# A three-helix minibinder against a Spirochaetota recombinase

## The starting design

The starting design is a 64-residue minibinder that lays its three helices against a recombinase from Spirochaetota, possibly a single domain of that protein. Nothing here is measured: both structures and outcomes are computed predictions.

Target sequence: MKICSVASMPSAREKALKAFQRLRRYQCSDGNGIVRCISCGVSIEAKRCDGGHYEGRSNRATELENDNVWGQCKRCNGPLGGNTIAYRNRLIARIGLDRVERVEHMALAYRGDESALQLLSEVDAHRVKTKRTNKEYEQLAKAYTVLANQLAKEKCID

Starting binder: SIDEALEDFKEDLEKADKDSVYKVYADFIKALQDIIDEGDEENKQEALSMIISAFLVLDTIERN

Predicted complex (target, then binder):
Amino acid sequence: MKICSVASMPSAREKALKAFQRLRRYQCSDGNGIVRCISCGVSIEAKRCDGGHYEGRSNRATELENDNVWGQCKRCNGPLGGNTIAYRNRLIARIGLDRVERVEHMALAYRGDESALQLLSEVDAHRVKTKRTNKEYEQLAKAYTVLANQLAKEKCID
Amino acid sequence: SIDEALEDFKEDLEKADKDSVYKVYADFIKALQDIIDEGDEENKQEALSMIISAFLVLDTIERN
């Protein structure tokens, strides 16, 4: 009898990230299900774009932050390596410098930058210091999936 | 227990529509608060973390 590797099954975290990225693509879309790429501005169908992370998805402090994940075309997210300079410029224009810097400070603090940690609110500092449990990821995955399904119906996506 | 609250939440949320999502979350947070108030110490930290994650989702909804 072969024992399936645990590494071959998606973790609760991976499920939550996938559901969150799907939700964010749909939240970024207009009433017709069209997303403007955060980096280059091209119009894309929500189901054909990525939920692109500004600060990389390996950074657990910012992995599920709304301000860190936006609709992004596959060219910008893949071949252009995230197209990070354009991403930042358009993100500042959309949400303002303060909210972009908050995401950047959380990411820096997670990587050990003590000066960045001191700039964070208590809630954000707690997020940086505290690892999510599998049960937290289960809650998040379920919620993001249900919300994405509701938006897909509302905007005639999928 | 946390497991029971989470399973009830998942069940209720699956049936929720746009209008009832907030009530499902209110019930979930209430159940977690009751666990914190009357639970043992090991459950308190996880229940608190679950509440923090709940507020993250509620913030996500408001950005739509």

Binder helix 1 follows the target helix running from K135 to E154. Binder L6, F9 and L13 supply the packing, while D3, K10 and E14 form salt bridges with target K135, E138 and K142, respectively. From helix 2, binder Y25 and F28 meet target Q139. Helix 3 crosses target E136 and L140 and ends beside target Q27, N66 and D67.

Every substitution is in the binder, and each round is made on, and compared with, the best design so far.

## Helix 1 and the length of helix 3

Round 1, L6R+L13V+L56E, is predicted to bind far worse. Binder L6 originally rests against target K135, E138 and Q139, binder L13 against target K142, A143 and V146, and binder L56 makes only glancing contact. The variant cannot be placed reliably. Disturbed leucine packing may contribute, but the substitutions are not tested separately here.

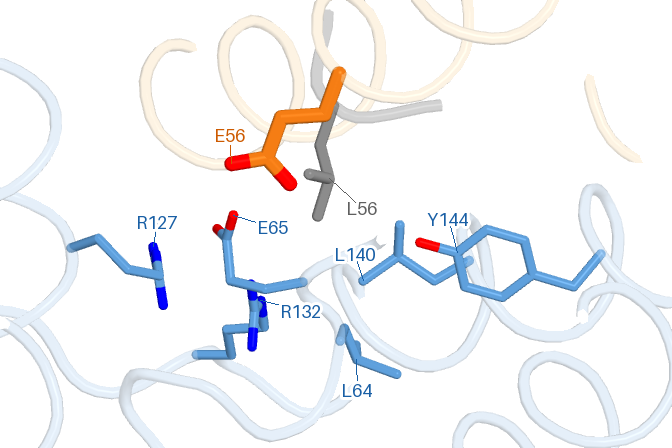
L56E laid onto the earlier pose, with the old side chain gray, the new one orange and target residues, including E65, R127 and R132, blue. Dashes in these pictures mark polar contacts in a single prediction; the text follows the consensus of the predictions, so the two can differ.

In round 2, D3T+E14F+A16S ranks far lower. It removes the acids that pair with target K135 and K142, and alters the loop residue whose backbone hydrogen-bonds to target Q150. Lost charge pairing is a plausible cause, though no dependable pose confirms it.

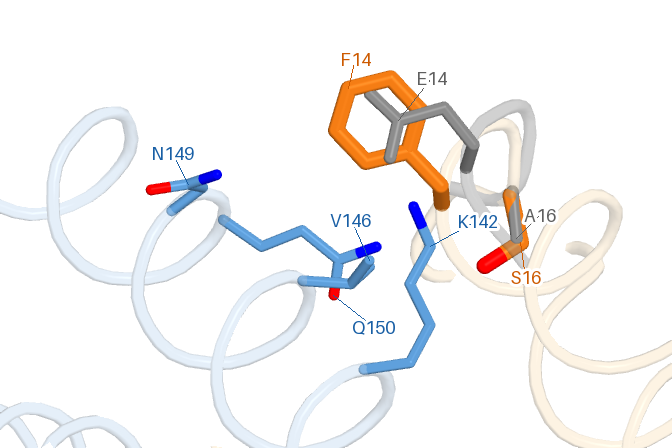
E14F and A16S laid onto the earlier pose, near target K142, V146 and Q150.

With L13Y+V21Y+S53M in round 3, the modelled interface deteriorates sharply. All three add bulk, and methionine cannot keep the hydrogen bond from binder S53 to target E136. Binder V21 only grazes target L147 and Q150. Crowding is possible, but the new arrangement is uncertain.

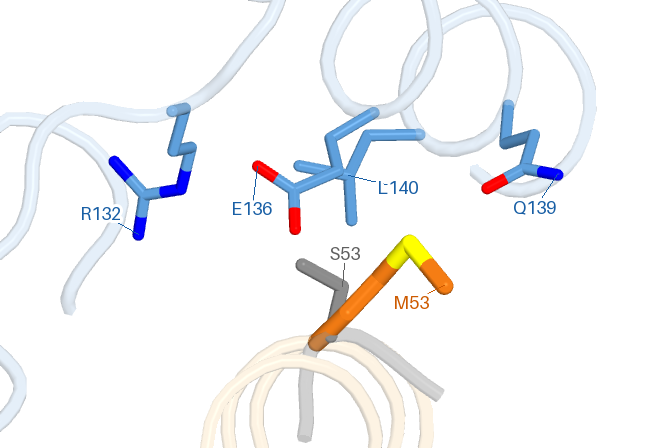
S53M among target R132, E136, Q139 and L140.

Round 4 tries N64Q, which is far inferior by the score. The binder's terminal asparagine lies against target Q27, and glutamine keeps its amide while adding a methylene. That contact does not explain why so mild a change leaves no convincing pose.

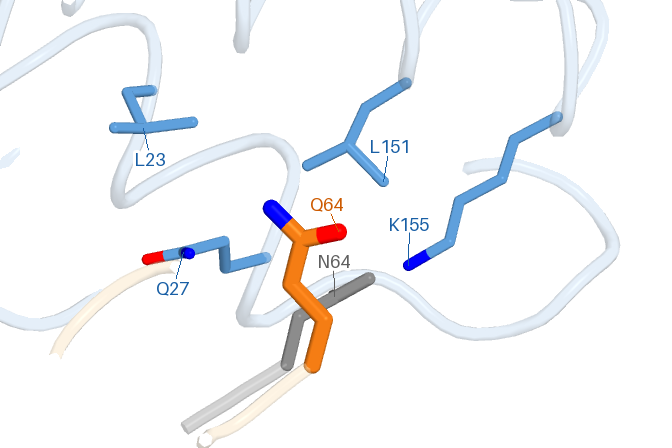
N64Q near target L23, Q27, L151 and K155.

M50L, in round 5, is predicted to destabilize the complex greatly. Like methionine, leucine lies against target K135 and E136 and keeps a backbone hydrogen bond to target Q139. These unchanged contacts leave the drop unexplained.

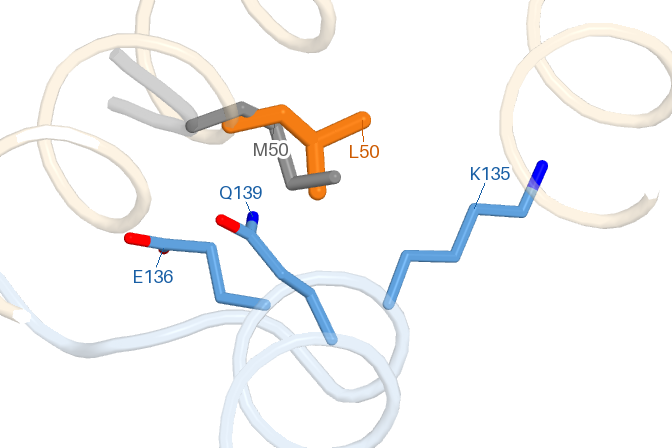
M50L beside target K135, E136 and Q139.

## Around target Q139 and its flanks

Round 6 combines Y25A+F28A+R63K and ranks far lower. The alanines strip away the rings beside target Q139, including the hydrogen bond from binder Y25, while lysine replaces the arginine paired with target D67. No reliable pose emerges, perhaps because both the interface and the binder's own core are hollowed out.

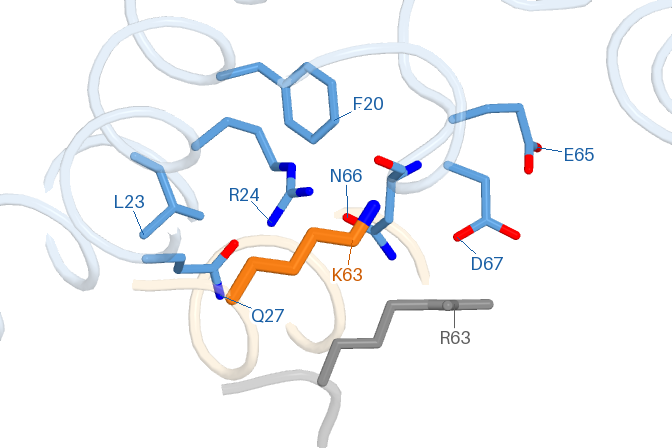
R63K laid onto the earlier pose, near target Q27, N66 and D67.

In round 7, S49D is predicted to bind much worse. Binder S49 sits against target E136, so aspartate would put one acid next to another. Repulsion is a reasonable inference, although the variant's position is unresolved.

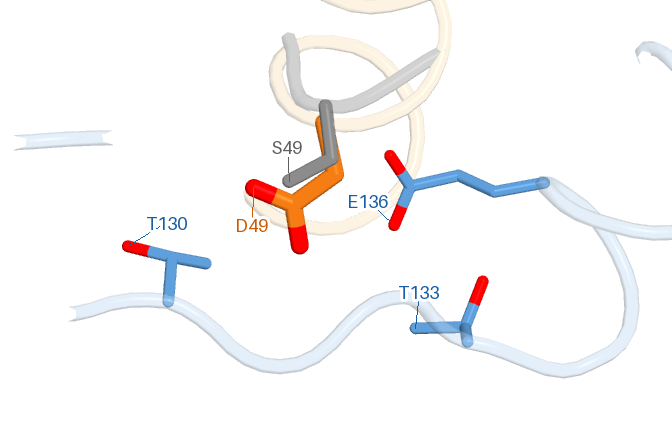
S49D laid onto the earlier pose, near target T130, T133 and E136.

L6H follows in round 8, and the modelled interface deteriorates badly. Leucine can nestle against the carbon-rich stems of target K135, E138 and Q139. A flat, more polar imidazole probably suits that surface poorly, and the binder finds no clear placement.

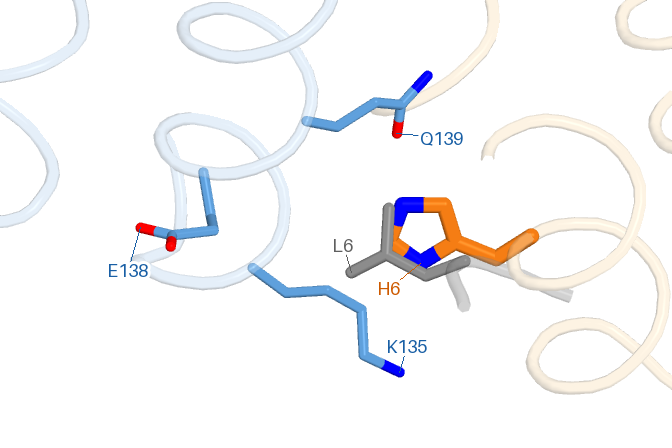
L6H beside target K135, E138 and Q139.

Round 9, E46R, is far inferior by the score. Binder E46 only brushes target T133 and K135, yet reversing its charge leaves the pose in doubt. Charges act beyond direct contact, so arginine may be repelled by that target lysine.

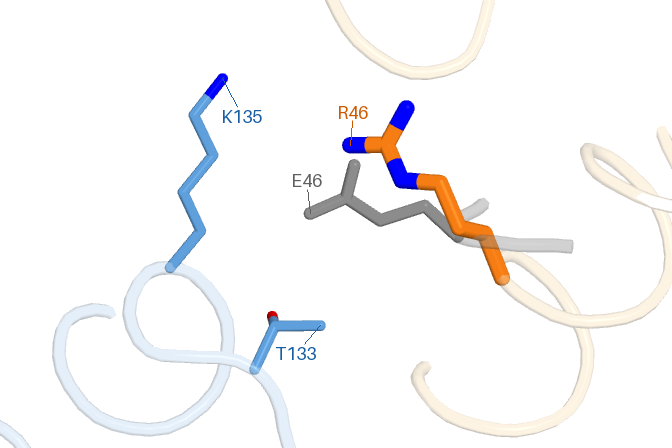
E46R near target T133 and K135.

K10F+A16D+T60Y ranks far lower in round 10. Binder F10 lies against target E138, Q139 and K142 but gives up the salt bridge to the glutamate, and binder D16 scarcely reaches target Q150. Binder Y60 packs against target L23, Q27, N66 and L147, without the earlier hydrogen bonds to target Q27 and N66. Elsewhere, binder L6 loses target E138 and Q139, and binder Y25 loses its hydrogen bond. The added aromatic packing apparently fails to repay these losses.

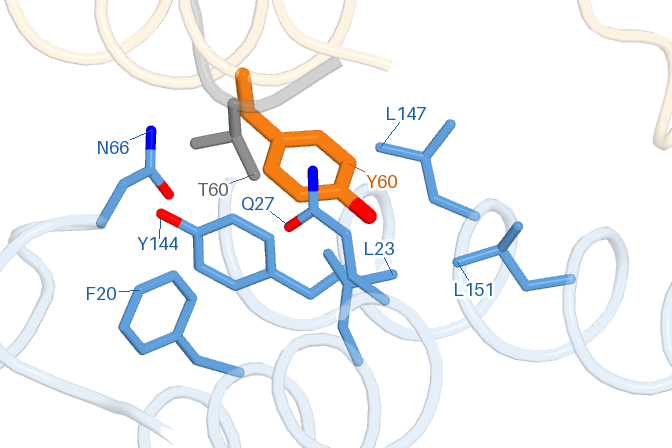
T60Y among target L23, Q27, N66 and L147.

In round 11, D3E+Y25K+R63K is predicted to destabilize the complex severely. D3E and R63K preserve the charges facing target K135 and D67, whereas Y25K replaces the ring that meets target Q139 and A143 with a flexible cation. That is the most drastic chemistry, but with no trustworthy pose or single substitution, the cause stays open.

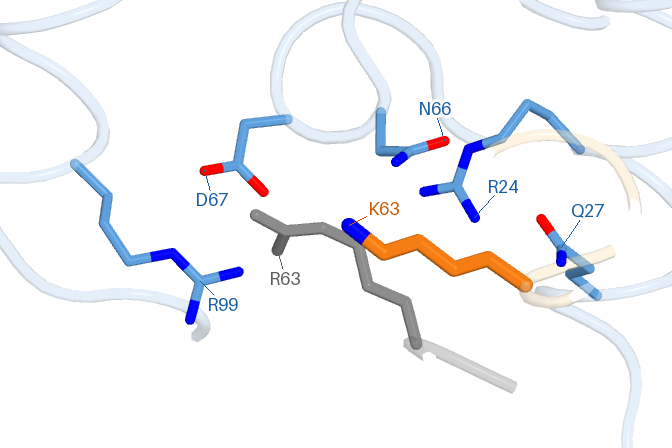
R63K laid onto the earlier pose, near target N66, D67 and R99.

## The packing faces of helices 1 and 3

Round 12, L6I+K10P+E14P, is predicted to bind far worse. It changes the branching at binder position 6 and removes the salt bridges to target E138 and K142. Proline also lacks the backbone NH that a helix needs, so a disrupted helix 1 could explain the absence of a settled pose.

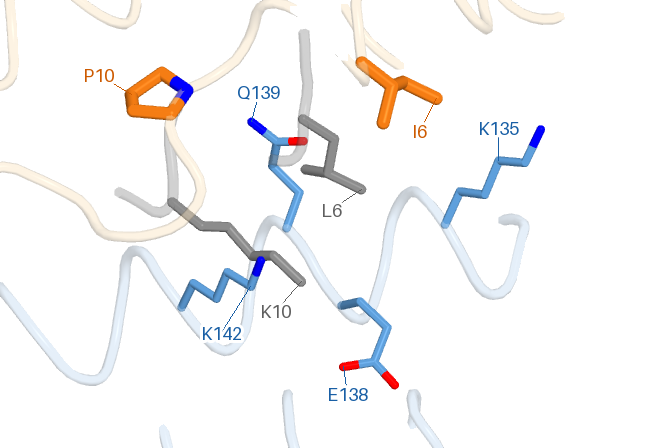
L6I and K10P near target K135, E138, Q139 and K142.

With L13T in round 13, the modelled interface deteriorates greatly. Threonine is shorter, more polar and less comfortable in a helix than leucine. It probably cannot cover target K142, A143 and V146 as well, though its own contacts are uncertain.

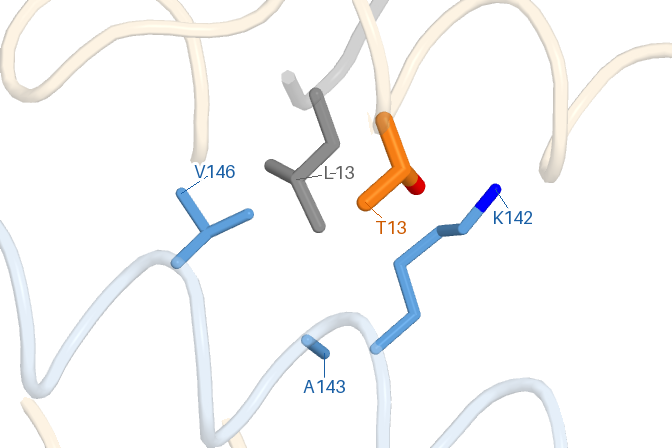
L13T beside target K142, A143 and V146.

D3E+S53M+V57K, in round 14, is far inferior by the score. It lengthens the acid facing target K135, again removes the serine bonded to target E136, and puts a charge where valine meets target A143 and Y144. Either helix 3 substitution could account for the failure to dock convincingly.

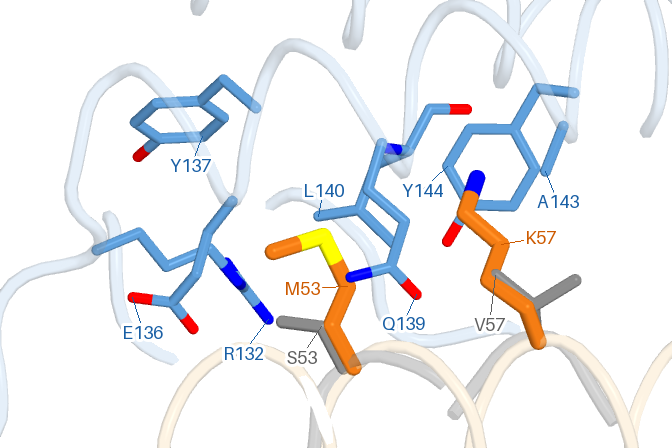
S53M and V57K laid onto the earlier pose, near target E136, L140, A143 and Y144.

Round 15 brings E14A+I52E+D59E, which ranks much lower. The salt bridge to target K142 is removed, an acid replaces the isoleucine skimming target H126, and the side chain hydrogen-bonded to target N66 grows longer. The predicted placement is too uncertain to separate these effects.

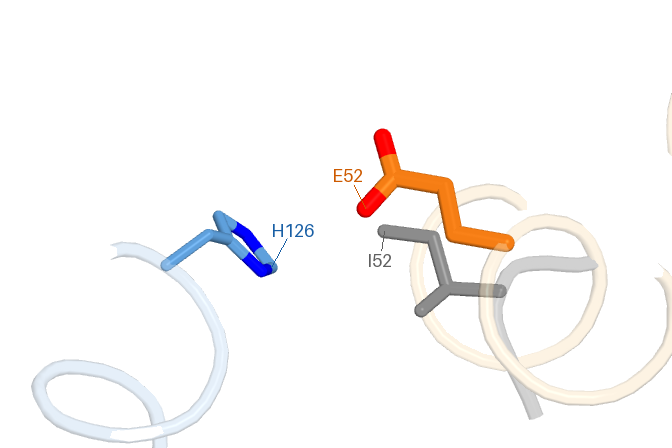
I52E laid onto the earlier pose, near target H126.

In round 16, L6Y is predicted to bind far worse. Like histidine, tyrosine yields no dependable pose. Together they suggest that the surface formed by target K135, E138 and Q139 fits leucine's aliphatic shape better than a ring bearing polar atoms.

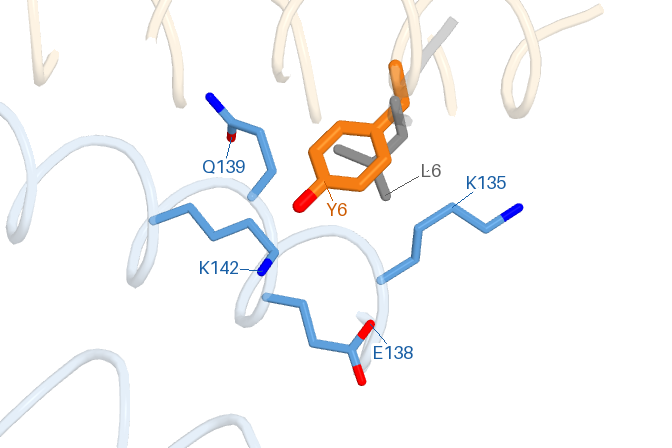
L6Y beside target K135, E138, Q139 and K142.

## The edges of the interface

Round 17, I52F+T60I+N64Q, ranks higher and becomes the best design so far. Binder F52 packs against target H126, which isoleucine hardly reaches. Binder I60 trades hydrogen bonds with target Q27 and N66 for nonpolar contact with target L23 and Y144, while binder Q64 only skims target Q27 and L151. Binder S53 and L56 gain packing against target E136 and R127, respectively, and binder R63 leaves target N66.

Because N64Q alone ranks far lower, the gain probably comes from hydrophobic packing at position 52, 60 or both, although neither is isolated. All three substitutions carry forward.

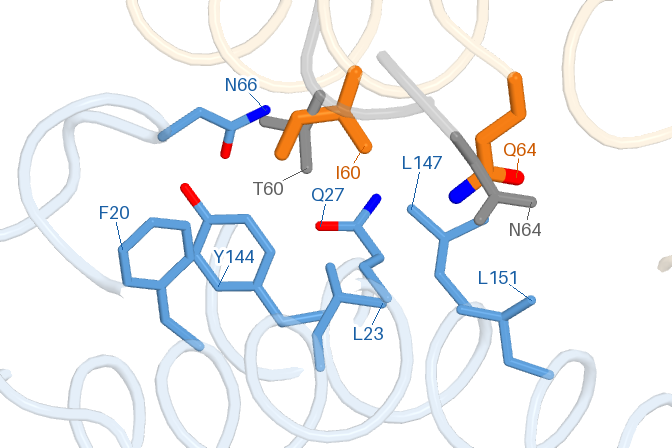
T60I and N64Q among target L23, Q27, N66, Y144 and L151.

Round 18 adds L56E, which is predicted to stabilize the complex and is kept. Where leucine merely leans on target R127, glutamate forms salt bridges with target R127 and R132. These appear to outweigh the nearby negative charge of target E65. Binder F52 also gains contact with target R127, and binder E46 exchanges its salt bridge to target K135 for packing there and a hydrogen bond to target T133. Binder S53 and V57 lose packing against target E136 and Y144, respectively.

The same substitution is part of round 1, so that loss probably reflects its companions or the different background.

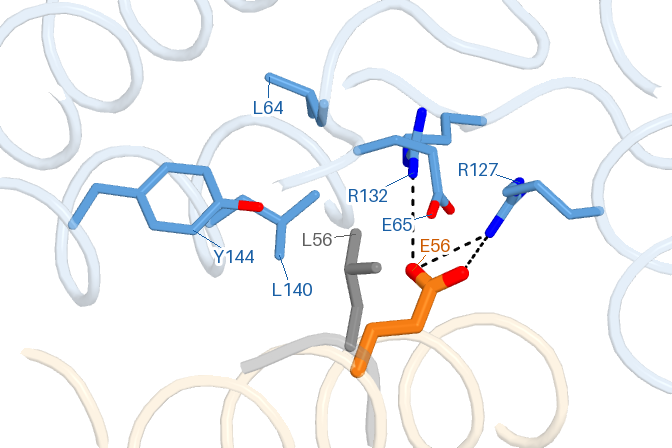
L56E among target E65, R127, R132, L140 and Y144.

In round 19, K10F is predicted to bind worse than the best design so far and is dropped. As in round 10, the ring lies against target E138, Q139 and K142, the salt bridge disappears, and binder L6 loses contact with target E138. Binder E7 no longer sits close to that acid, and binder E46 swaps its hydrogen bond to target T133 back for pairing with target K135. Lysine's charge seems more useful here than extra packing.

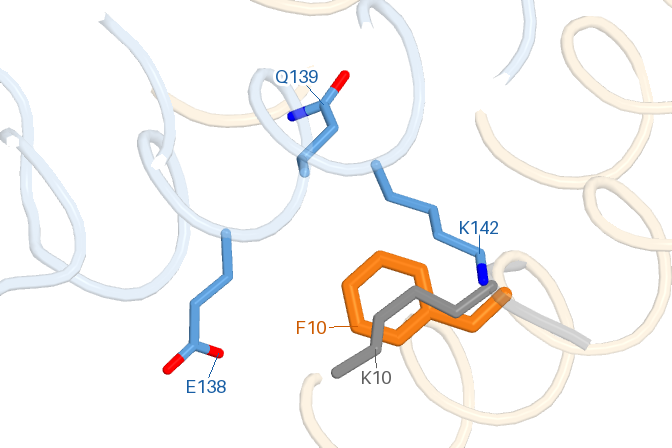
K10F beside target E138, Q139 and K142.

## The whole interface

The best design overall comes from round 18 and carries I52F+L56E+T60I+N64Q. It ranks higher than the start, and its interface is predicted with confidence.

Final binder: SIDEALEDFKEDLEKADKDSVYKVYADFIKALQDIIDEGDEENKQEALSMIFSAFEVLDIIERQ

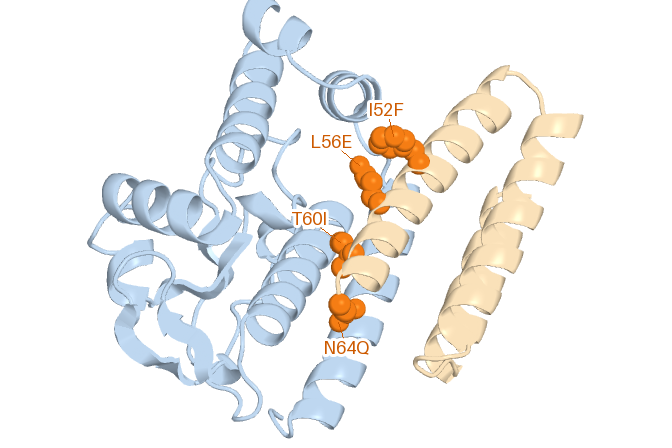
The final complex, with the target pale blue, the binder pale orange and side chains that differ from the start as orange spheres.

The predictions favor leucines at binder positions 6 and 13, lying along the target helix from K135 to V146. Target Q139 is central, surrounded by binder F9, Y25 and F28 and hydrogen-bonded to the backbone at binder M50 and A54. Methionine is preferred to leucine at 50, and small, neutral serines remain at 49 and 53, facing target E136.

Around this center, the predictions favor complementary charges: binder K10 against target E138 and binder E56 against target R127 and R132, each supported by a single substitution. Binder D3, E14, K18 and R63 retain their pairings with target K135, K142, E154 and D67, respectively. Hydrophobic F52 and I60 are favored as part of a combination; in the final model, the ring covers target V123, H126 and R127, and the isoleucine rests against target N66.

The predictions argue against histidine or tyrosine at binder position 6, phenylalanine at 10, threonine at 13, arginine at 46 and aspartate at 49. Prolines in helix 1, loss of the helix 2 aromatics and methionine at 53 also look best avoided, although that evidence comes only from combined substitutions.